# Substitutions in a minibinder designed against RNA polymerase subunit sigma-70

The target was RNA polymerase subunit sigma-70.

Target sequence: MDLQATYDYLMRIRKTEYAIKRKQLRCEELRSCLLPGAIRYDLDKVQTSPRDKLPEIMAKVDELEHQIEVLMQEKAMLIIEIGEAIEQLPDDNEKTVLTEFYIGRVSMKKVAALINYSPRRAYYFRKQGVIHLGEVLS

Starting binder sequence: MSFLEKMLEAVESSDSFYDAVARALKKSKDNKKNSVQAKIALLLAADGERRLVIIITKLLVEKERQ

Predicted starting complex, target first:
Amino acid sequence: MDLQATYDYLMRIRKTEYAIKRKQLRCEELRSCLLPGAIRYDLDKVQTSPRDKLPEIMAKVDELEHQIEVLMQEKAMLIIEIGEAIEQLPDDNEKTVLTEFYIGRVSMKKVAALINYSPRRAYYFRKQGVIHLGEVLS
Amino acid sequence: MSFLEKMLEAVESSDSFYDAVARALKKSKDNKKNSVQAKIALLLAADGERRLVIIITKLLVEKERQ
């Protein structure tokens, strides 16, 4: 697997996470439309946000929650698959950096501190880890 | 009862989510084969993703039974 394809493989977890967050925010927005004080009733221009849309809003929330559930299962499967692939690497520093950064979402500054190396050295381990992971995945 | 089945029971039944994951991870540290699963569960517990930890653990139990 080439270098760019390996980066794309590792980024799938984060892309799934972003999709989940976007749908969760949409759910929060729709649920806020159901709250008495949050439904934007303008006292001068009342009845442009009718409660008779309640079944449609609830149905949309249910659909989004279902989509979130599917994405969370996909995220879980990706974490397991990618975590197992990373564990095949022989170097402990490469394994730790890839796991913490791509799965744990830990900043490279914190990852460097965890392994007692400079940030520059931690980035080196990350790049080497990605290269070697591409070889394991071939 | 396997380690992963014990972990699932602990996570689902505990009043303290963090303590349940910590107990499960302690057992995983004693088993080298499960070290990546332990790291993943610890990272997710620190991030507060109980729902995701439960899903991951269930998937791993299913995989073990195959």
């Amino acid at each position: 697997m080439d270098l760019q394809a390996t980066y794309d493989y590792l980024m799938r977890i984060r892309k799934t996470e972003y999709a989940i967050k976007r749908k969760q925010l949409r759910c929060e927005e729709l649920r806020s439309c159901l709250l008495p004080g949050a439904i934007r009733y303008d006292l001068d221009k009342v009845q442009t946000s009718p409660r008779d849309k309640l079944p449609e809003i609830m149905a949309k929330v249910d659909e989004l929650e279902h989509q979130i559930e599917v994405l969370m299962q996909e995220k879980a499967m990706l974490i397991i698959e990618i975590g197992e692939a990373i564990e095949q690497l022989p170097d402990d520093n490469e394994k730790t950096v890839l796991t913490e950064f791509y799965i744990g979402r830990v900043s490279m500054k914190k990852v460097a501190a965890l392994i007692n190396y400079s940030p520059r050295r931690a980035y080196y381990f990350r790049k080497q880890g990605v290269i070697h992971l591409g070889e394991v995945l071939s | 009862m396997s380690f992963l089945e014990k972990m699932l029971e602990a996570v689902e039944s505990s009043d303290s989510f963090y303590d349940a994951v910590a107990r499960a991870l302690k057992k995983s540290k004693d088993n080298k084969k499960n070290s990546v699963q332990a790291k993943i569960a610890l990272l997710l517990a620190a991030d507060g993703e109980r729902r995701l930890v439960i899903i991951i653990t269930k998937l791993l139990v299913e995989k073990e039974r195959q």

All structures and binding outcomes were computed predictions rather than measurements.

## 1. Arg51Lys

Arg51Lys was predicted to be tolerated, with no clear change from the starting design, which was retained. In binder helix 4, arginine had formed a salt bridge with target Glu69 and rested against target Met72. Lysine kept only the methionine contact. This suggested that the bridge was dispensable, at least while a long, positively charged side chain remained.

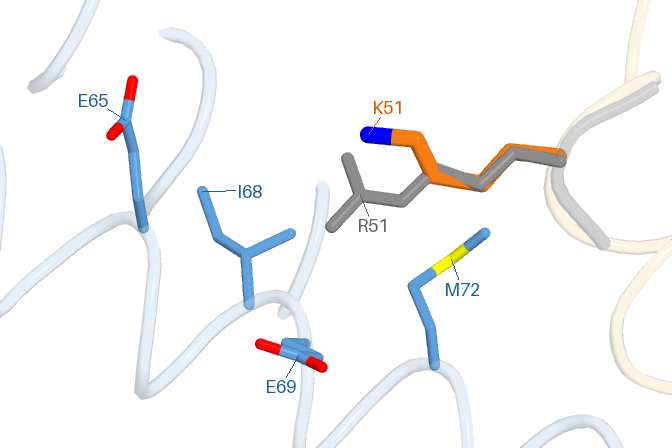
Arg51Lys near target Glu69 and Met72, with the old side chain in gray, the new one in orange and target residues in blue. Here and below, any dashes link polar atoms that lie close in one sampled model; the description keeps to bonds found in a majority of the models.

## 2. Leu43Glu

Leu43Glu underperformed the starting design in silico. Leucine in binder helix 3 had lain against target Gly104, whose lack of a side chain lets a nonpolar group approach the backbone closely. The mutant could not be placed reliably on the target, but a carboxylate would plausibly be costly to bury at such a site.

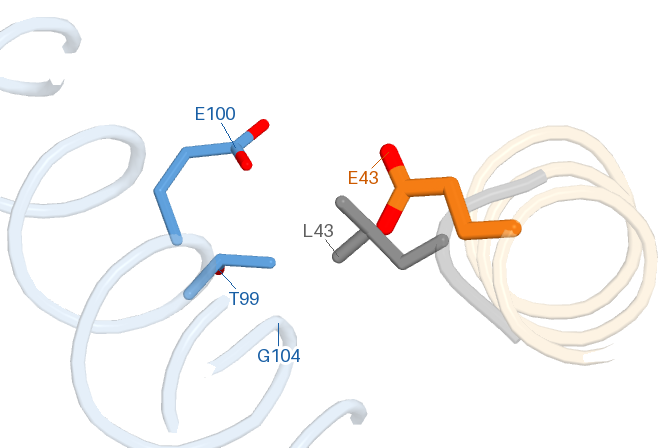
Leu43Glu with target Thr99, Glu100 and Gly104.

## 3. Lys39Met

With Lys39Met, the binder was less likely to bind, by the model, than the starting design. Lysine in helix 3 had made a salt bridge with target Glu87. Methionine offers similar reach without the charge, so loss of that pairing was a likely cause, although the mutant's predicted arrangement was too uncertain to interpret.

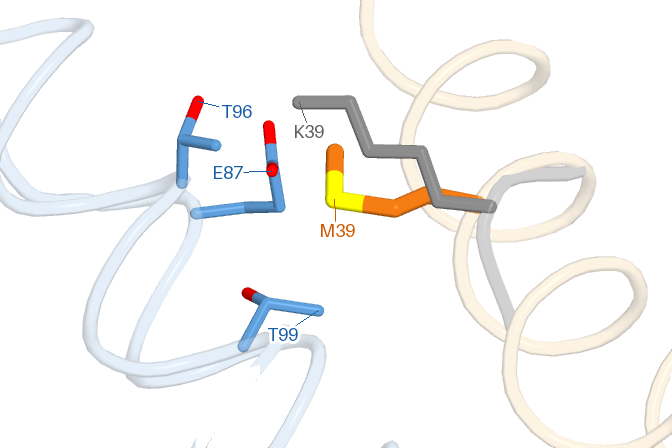
Lys39Met with target Glu87, Thr96 and Thr99.

## 4. Lys63His

The calculation strongly disfavored Lys63His relative to the starting design. Lys63, toward the end of binder helix 4, had paired with target Glu84, and no dependable complex emerged after the substitution. Histidine is shorter and mostly uncharged at neutral pH, which probably made it a poor partner for the carboxylate.

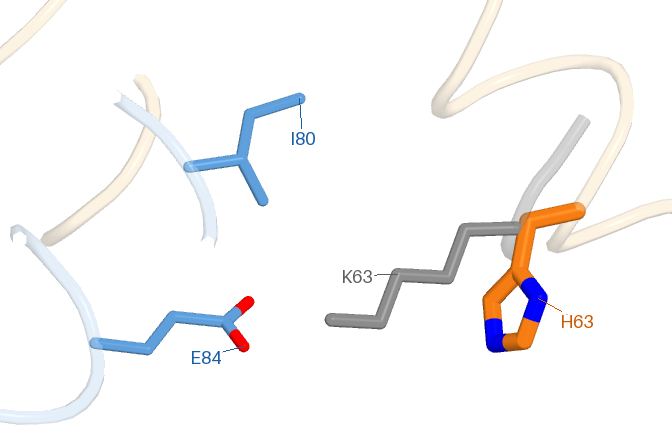
Lys63His beside target Ile80 and Glu84.

## 5. Leu59Met

The predicted effect of Leu59Met was neutral, and the starting design remained the best design so far. Leucine in binder helix 4 had covered target Ala76, Met77 and Ile80. Methionine still met Ala76 and Ile80 but exchanged Met77 for target Gln73. A flexible hydrophobic residue of similar size apparently served this patch about equally well.

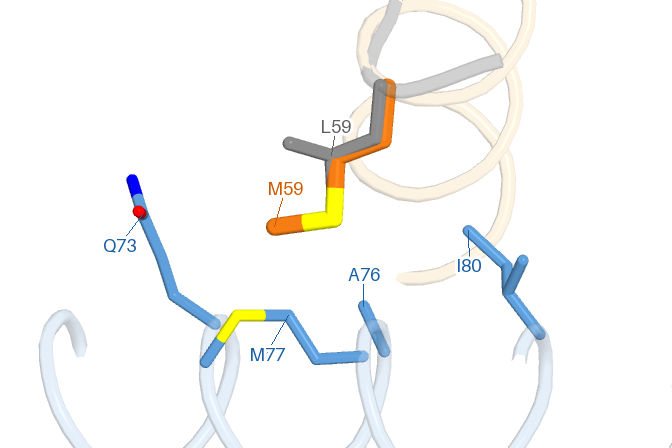
Leu59Met with target Gln73, Ala76, Met77 and Ile80.

## 6. Asp47Gln

Asp47Gln outperformed the starting design in silico and became the best design so far. Aspartate in binder helix 3 had made no consistent target contact, whereas glutamine grazed target Gly104 and Val106. Along the same helix, binder Ile40, Leu43 and Leu44 gained packing against target Gly83, Thr99 and Ile79, respectively. The benefit may have come from better seating of this helix, or from removing a negative charge facing a site with several glutamates.

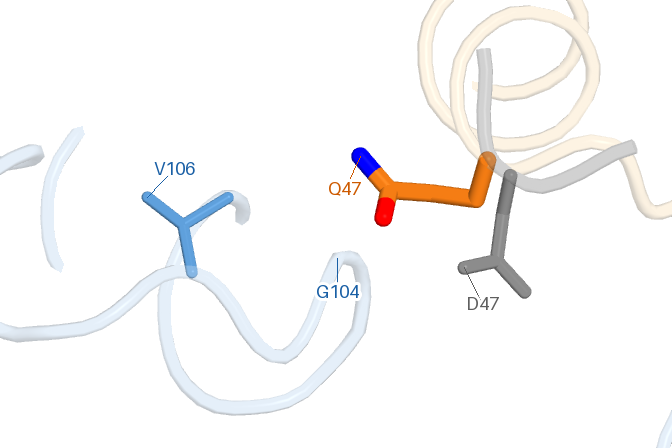
Asp47Gln near target Gly104 and Val106.

## 7. Leu43Phe

Leu43Phe, added to the Asp47Gln design, was predicted to be highly damaging. Binder Leu43 had fitted against target Thr99, Glu100 and Gly104, while the mutant had no well-defined position on the target. Because phenylalanine is also hydrophobic, the result pointed to shape: a rigid ring probably could not occupy the space that accommodated a branched aliphatic chain.

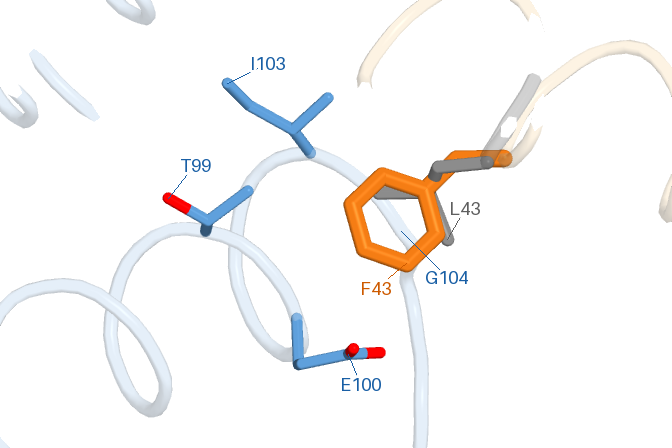
Leu43Phe with target Thr99, Glu100, Ile103 and Gly104.

## 8. Ile55Phe

By the model, the Ile55Phe mutant was much less likely to bind than the best design so far. Isoleucine in binder helix 4 had nestled against Met72, Gln73 and Ala76 on neighboring turns of a target helix. The larger ring may have prevented close approach of the two helices, though no reliable mutant complex was available to show this.

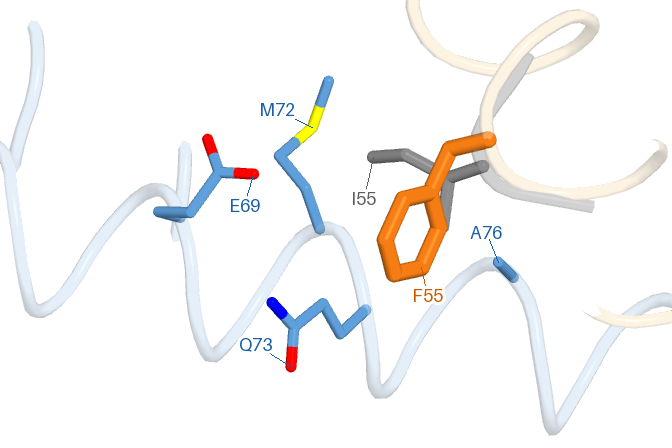
Ile55Phe with target Glu69, Met72, Gln73 and Ala76.

## 9. Asp15Ser

Asp15Ser performed on a par with the best design so far in silico and was not carried forward. Neither residue at this binder loop position engaged the target consistently. Elsewhere, binder Arg51 gained a salt bridge with target Glu65, while binder Ile40 and Leu44 lost their contacts with target Gly83 and Ile79. Such secondary contacts could evidently shift without a net predicted effect.

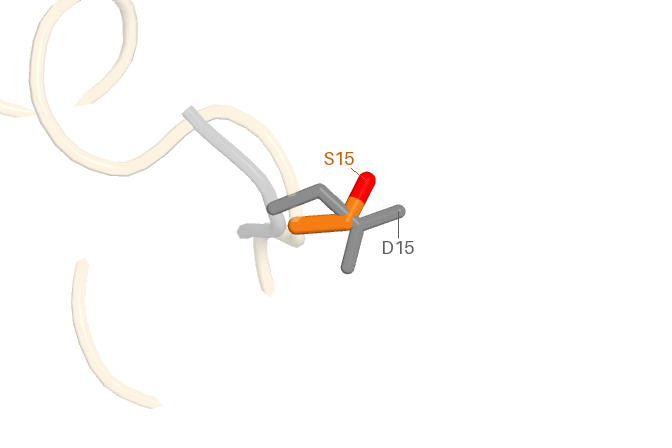
Asp15Ser, with no target residue close enough to be drawn.

## 10. Val36Lys

Val36Lys had a negative predicted effect relative to the best design so far. Valine in binder helix 3 had leaned on target Glu87. Lysine preserved that contact and added a salt bridge to the same residue, but it also brought its positive charge close to target Lys95. Binder Lys39 gained a bridge with target Glu100, while binder Ile40, Leu43 and Leu52 lost packing against target Gly83, Thr99 and Met72, respectively. Repulsion and looser packing may have outweighed the new ion pairs.

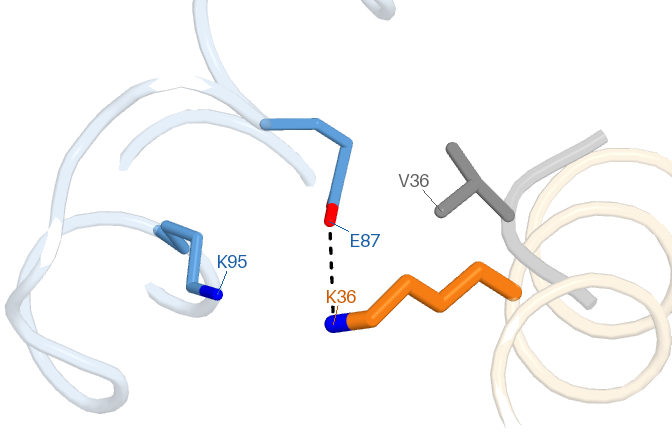
Val36Lys beside target Glu87 and Lys95.

## 11. Leu43Tyr

Leu43Tyr was disfavored by the calculation compared with the best design so far. Tyrosine retained leucine's contacts with target Glu100 and Gly104 and hydrogen-bonded to Glu100, but no longer touched target Thr99. Binder Ile40, Leu44 and Leu52 also parted from target Gly83, Ile79 and Met72, respectively. As with phenylalanine, the ring appeared to fit poorly, and the added hydrogen bond did not make up the difference.

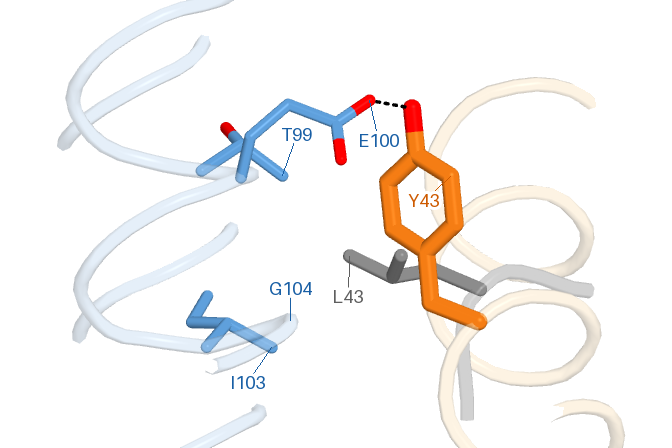
Leu43Tyr with target Thr99, Glu100, Ile103 and Gly104.

## 12. Leu59Gly

In silico, Leu59Gly underperformed the best design so far. Removing the side chain abolished this position's packing against target Ala76, Met77 and Ile80. Contacts of binder Leu43 with target Glu100 and binder Leu52 with target Ile79 also disappeared. Given the earlier tolerance of methionine, the position seemed to need hydrophobic bulk, and glycine may additionally have destabilized helix 4.

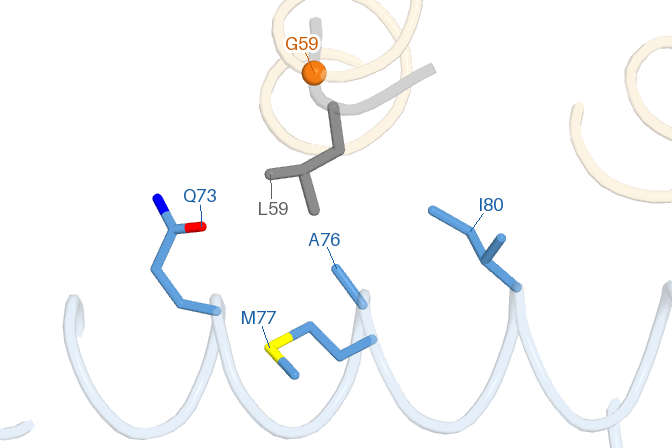
Leu59Gly with target Gln73, Ala76, Met77 and Ile80.

## 13. Leu52Ala

The predicted effect of Leu52Ala on the best design so far was strongly negative. Leucine in binder helix 4 had spanned target Met72, Lys75, Ala76 and Ile79, and the mutant's placement was uncertain. Alanine is well suited to helices, so lost nonpolar coverage was a more likely explanation than disruption of the helix itself.

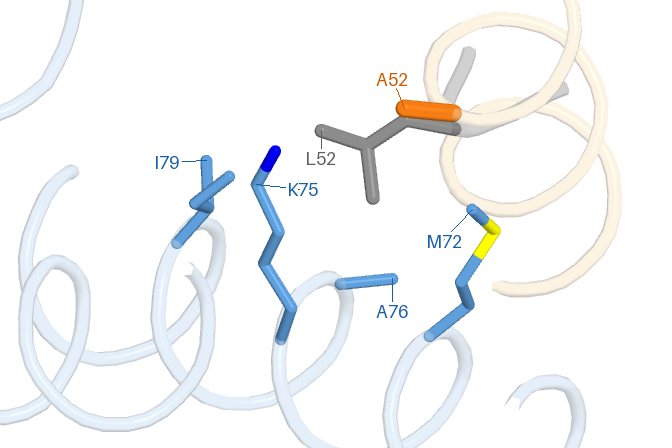
Leu52Ala with target Met72, Lys75, Ala76 and Ile79.

## 14. Lys63Glu

Lys63Glu was predicted to be damaging to the best design so far. The salt bridge with target Glu84 was lost, and the new glutamate found no stable partner on the target. Charge reversal could have added repulsion, but the simplest explanation shared with Lys63His was the absence of a positive group able to reach Glu84.

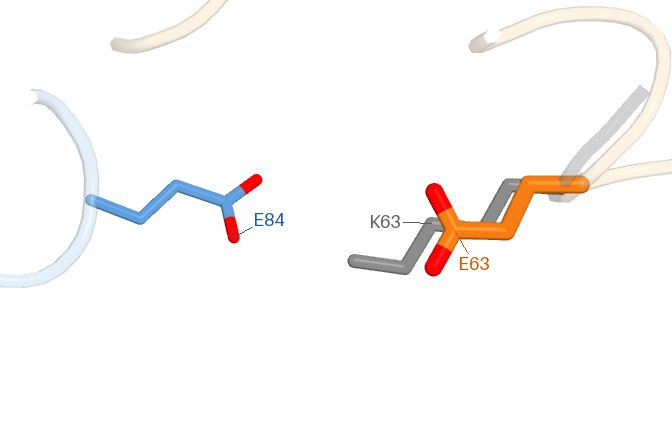
Lys63Glu near target Glu84.

## 15. Gln47Asn

The calculation neither favored nor disfavored Gln47Asn, so the best design so far kept its glutamine. Where glutamine had only brushed target Gly104 and Val106, the shorter asparagine formed a hydrogen bond to the Gly104 backbone. Either neutral amide seemed acceptable in this background, and the extra bond brought no clear predicted gain.

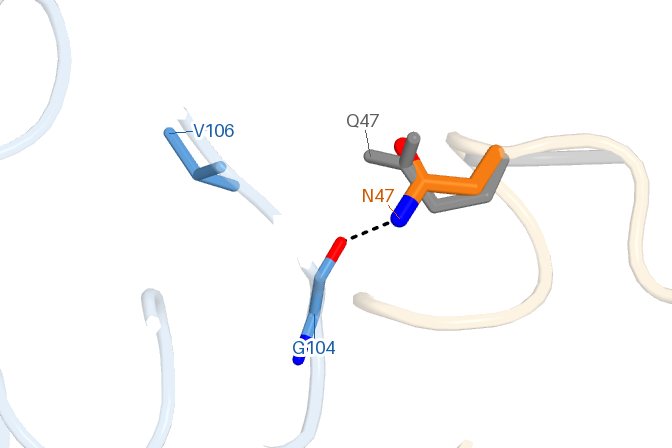
Gln47Asn near target Gly104 and Val106.

## 16. Leu43His

Leu43His left the binder less likely to bind, by the model, than the best design so far. Histidine touched and hydrogen-bonded to target Glu100 but gave up leucine's contacts with target Thr99 and Gly104. Binder Ile40, Leu44 and Leu52 lost the same contacts as in the tyrosine mutant. A polar ring again appeared to be a poor replacement for aliphatic packing.

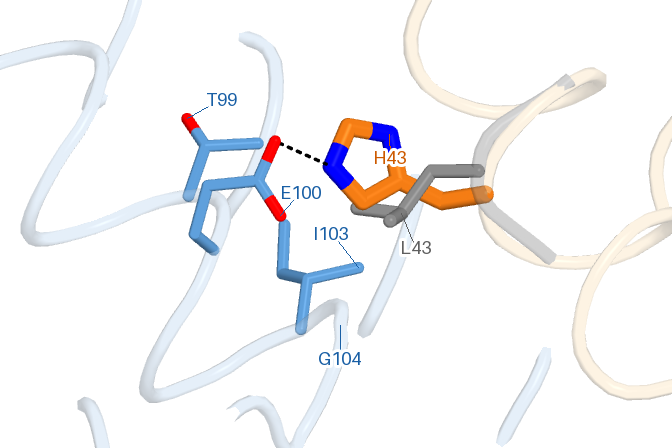
Leu43His with target Thr99, Glu100, Ile103 and Gly104.

## 17. Val36Ser

Val36Ser was predicted to be highly advantageous, making Val36Ser+Asp47Gln the best design so far. Serine kept valine's contact with target Glu87 and added a hydrogen bond to it. Farther along helix 3, binder Gln47 gained a hydrogen bond to the backbone of target Ile103 and packing against the target loop residue Arg105. Binder Ile40 and Leu43 lost contact with target Gly83 and Thr99, respectively. A small, neutral hydroxyl probably suited Glu87 because it could engage the carboxylate without the nearby charge conflict seen with lysine.

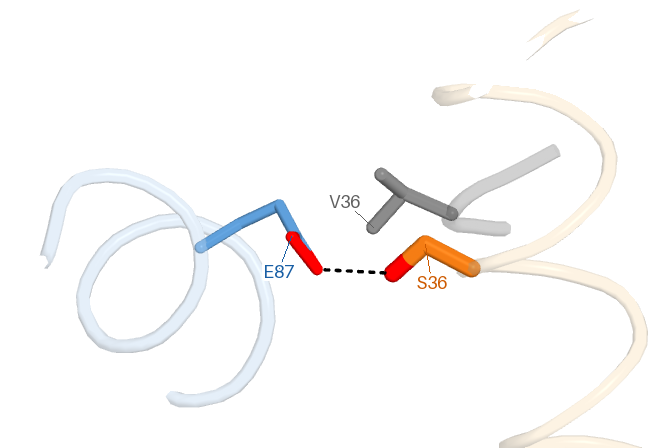
Val36Ser beside target Glu87.

## 18. Lys63Asn

Lys63Asn underperformed the Val36Ser+Asp47Gln design by a wide margin in silico. Short and uncharged, asparagine lost the bridge with target Glu84 and made no lasting target contact. Binder Gln47 also lost its backbone hydrogen bond with target Ile103 and its contact with target Arg105. Together with the histidine and glutamate mutants, this suggested that the ion pair helped hold the binder in position.

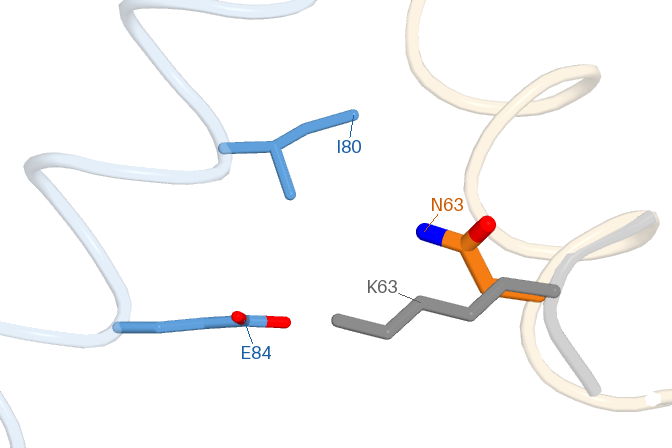
Lys63Asn with target Ile80 and Glu84.

## 19. Ile56Tyr

The calculation strongly favored Ile56Tyr over the best design so far, and the substitution was retained. Isoleucine in binder helix 4 had contacted target Ala76, Ile79 and Ile80, whereas tyrosine lay against only Ile79 and Ile80. Binder Leu43 regained target Thr99, while binder Leu52 and Ile55 lost target Ile79 and Ala76, respectively. The broad ring may have covered the target isoleucines more effectively, but the contacts alone did not explain so large a gain.

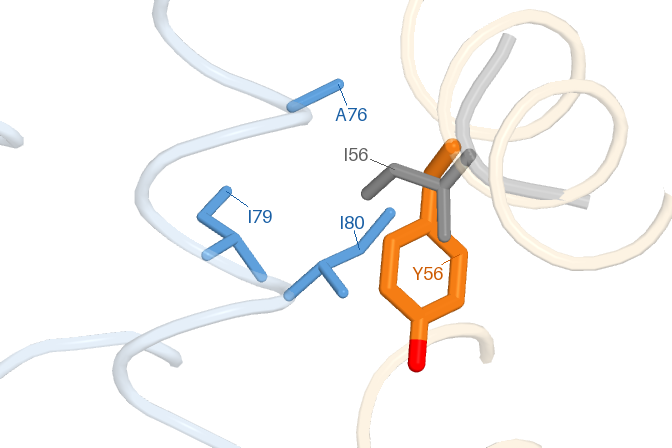
Ile56Tyr with target Ala76, Ile79 and Ile80.

## Final design and target preferences

The best design overall was Val36Ser+Asp47Gln+Ile56Tyr. By the model, it was far more likely to bind than the starting design, and its interface was predicted with confidence.

Final binder sequence: MSFLEKMLEAVESSDSFYDAVARALKKSKDNKKNSSQAKIALLLAAQGERRLVIIYTKLLVEKERQ

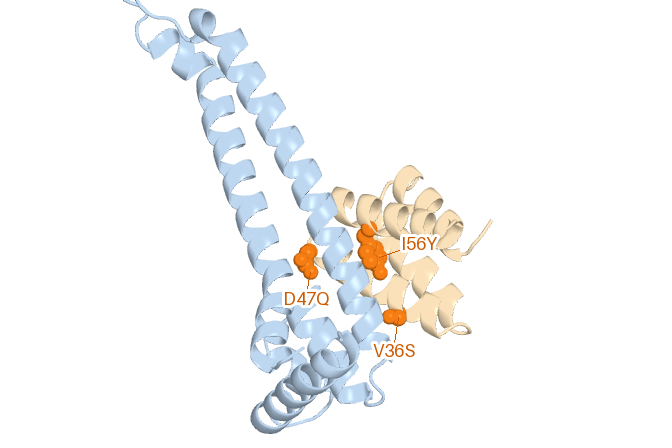
The final complex, with the target in pale blue, the binder in pale orange and side chains that differ from the start as orange spheres.

The predictions favored a hydrophobic face on binder helix 4, with Leu52, Ile55, Tyr56, Leu59 and Leu60 covering the target helix from Met72 to Ile80. Size preferences were local: tyrosine was strongly favored at position 56, whereas phenylalanine was strongly disfavored at neighboring 55. Position 59 accepted leucine or methionine, and truncating either 52 or 59 was predicted to be damaging. Charged residues flanked this face. Binder Lys63, paired with target Glu84, was preferred to every replacement tried, while Arg51 could become lysine despite losing its bridge with target Glu69.

On binder helix 3, the predictions favored a small hydrogen-bond donor at 36, facing target Glu87, and a neutral amide at 47, where glutamine ultimately bonded to the backbone of target Ile103 and Gly104. Leucine was preferred at 43, against target Thr99, Glu100 and Gly104. Lysine was preferred to methionine at 39, and its target partner shifted from Glu87 in the starting design to Glu100 in the final one. Binder Ile40 and Leu44 added packing against target Ile103 and Ile79 but, like Leu60, were never varied.

The calculations argued against rings or a negative charge at binder position 43, lysine at 36, loss of positive charge at 39 or 63, and removal of hydrophobic bulk from helix 4. An added hydrogen bond or salt bridge was not sufficient for a predicted gain. The favored binder combined closely fitted nonpolar side chains with polar groups suited in size and charge to their surroundings on the target.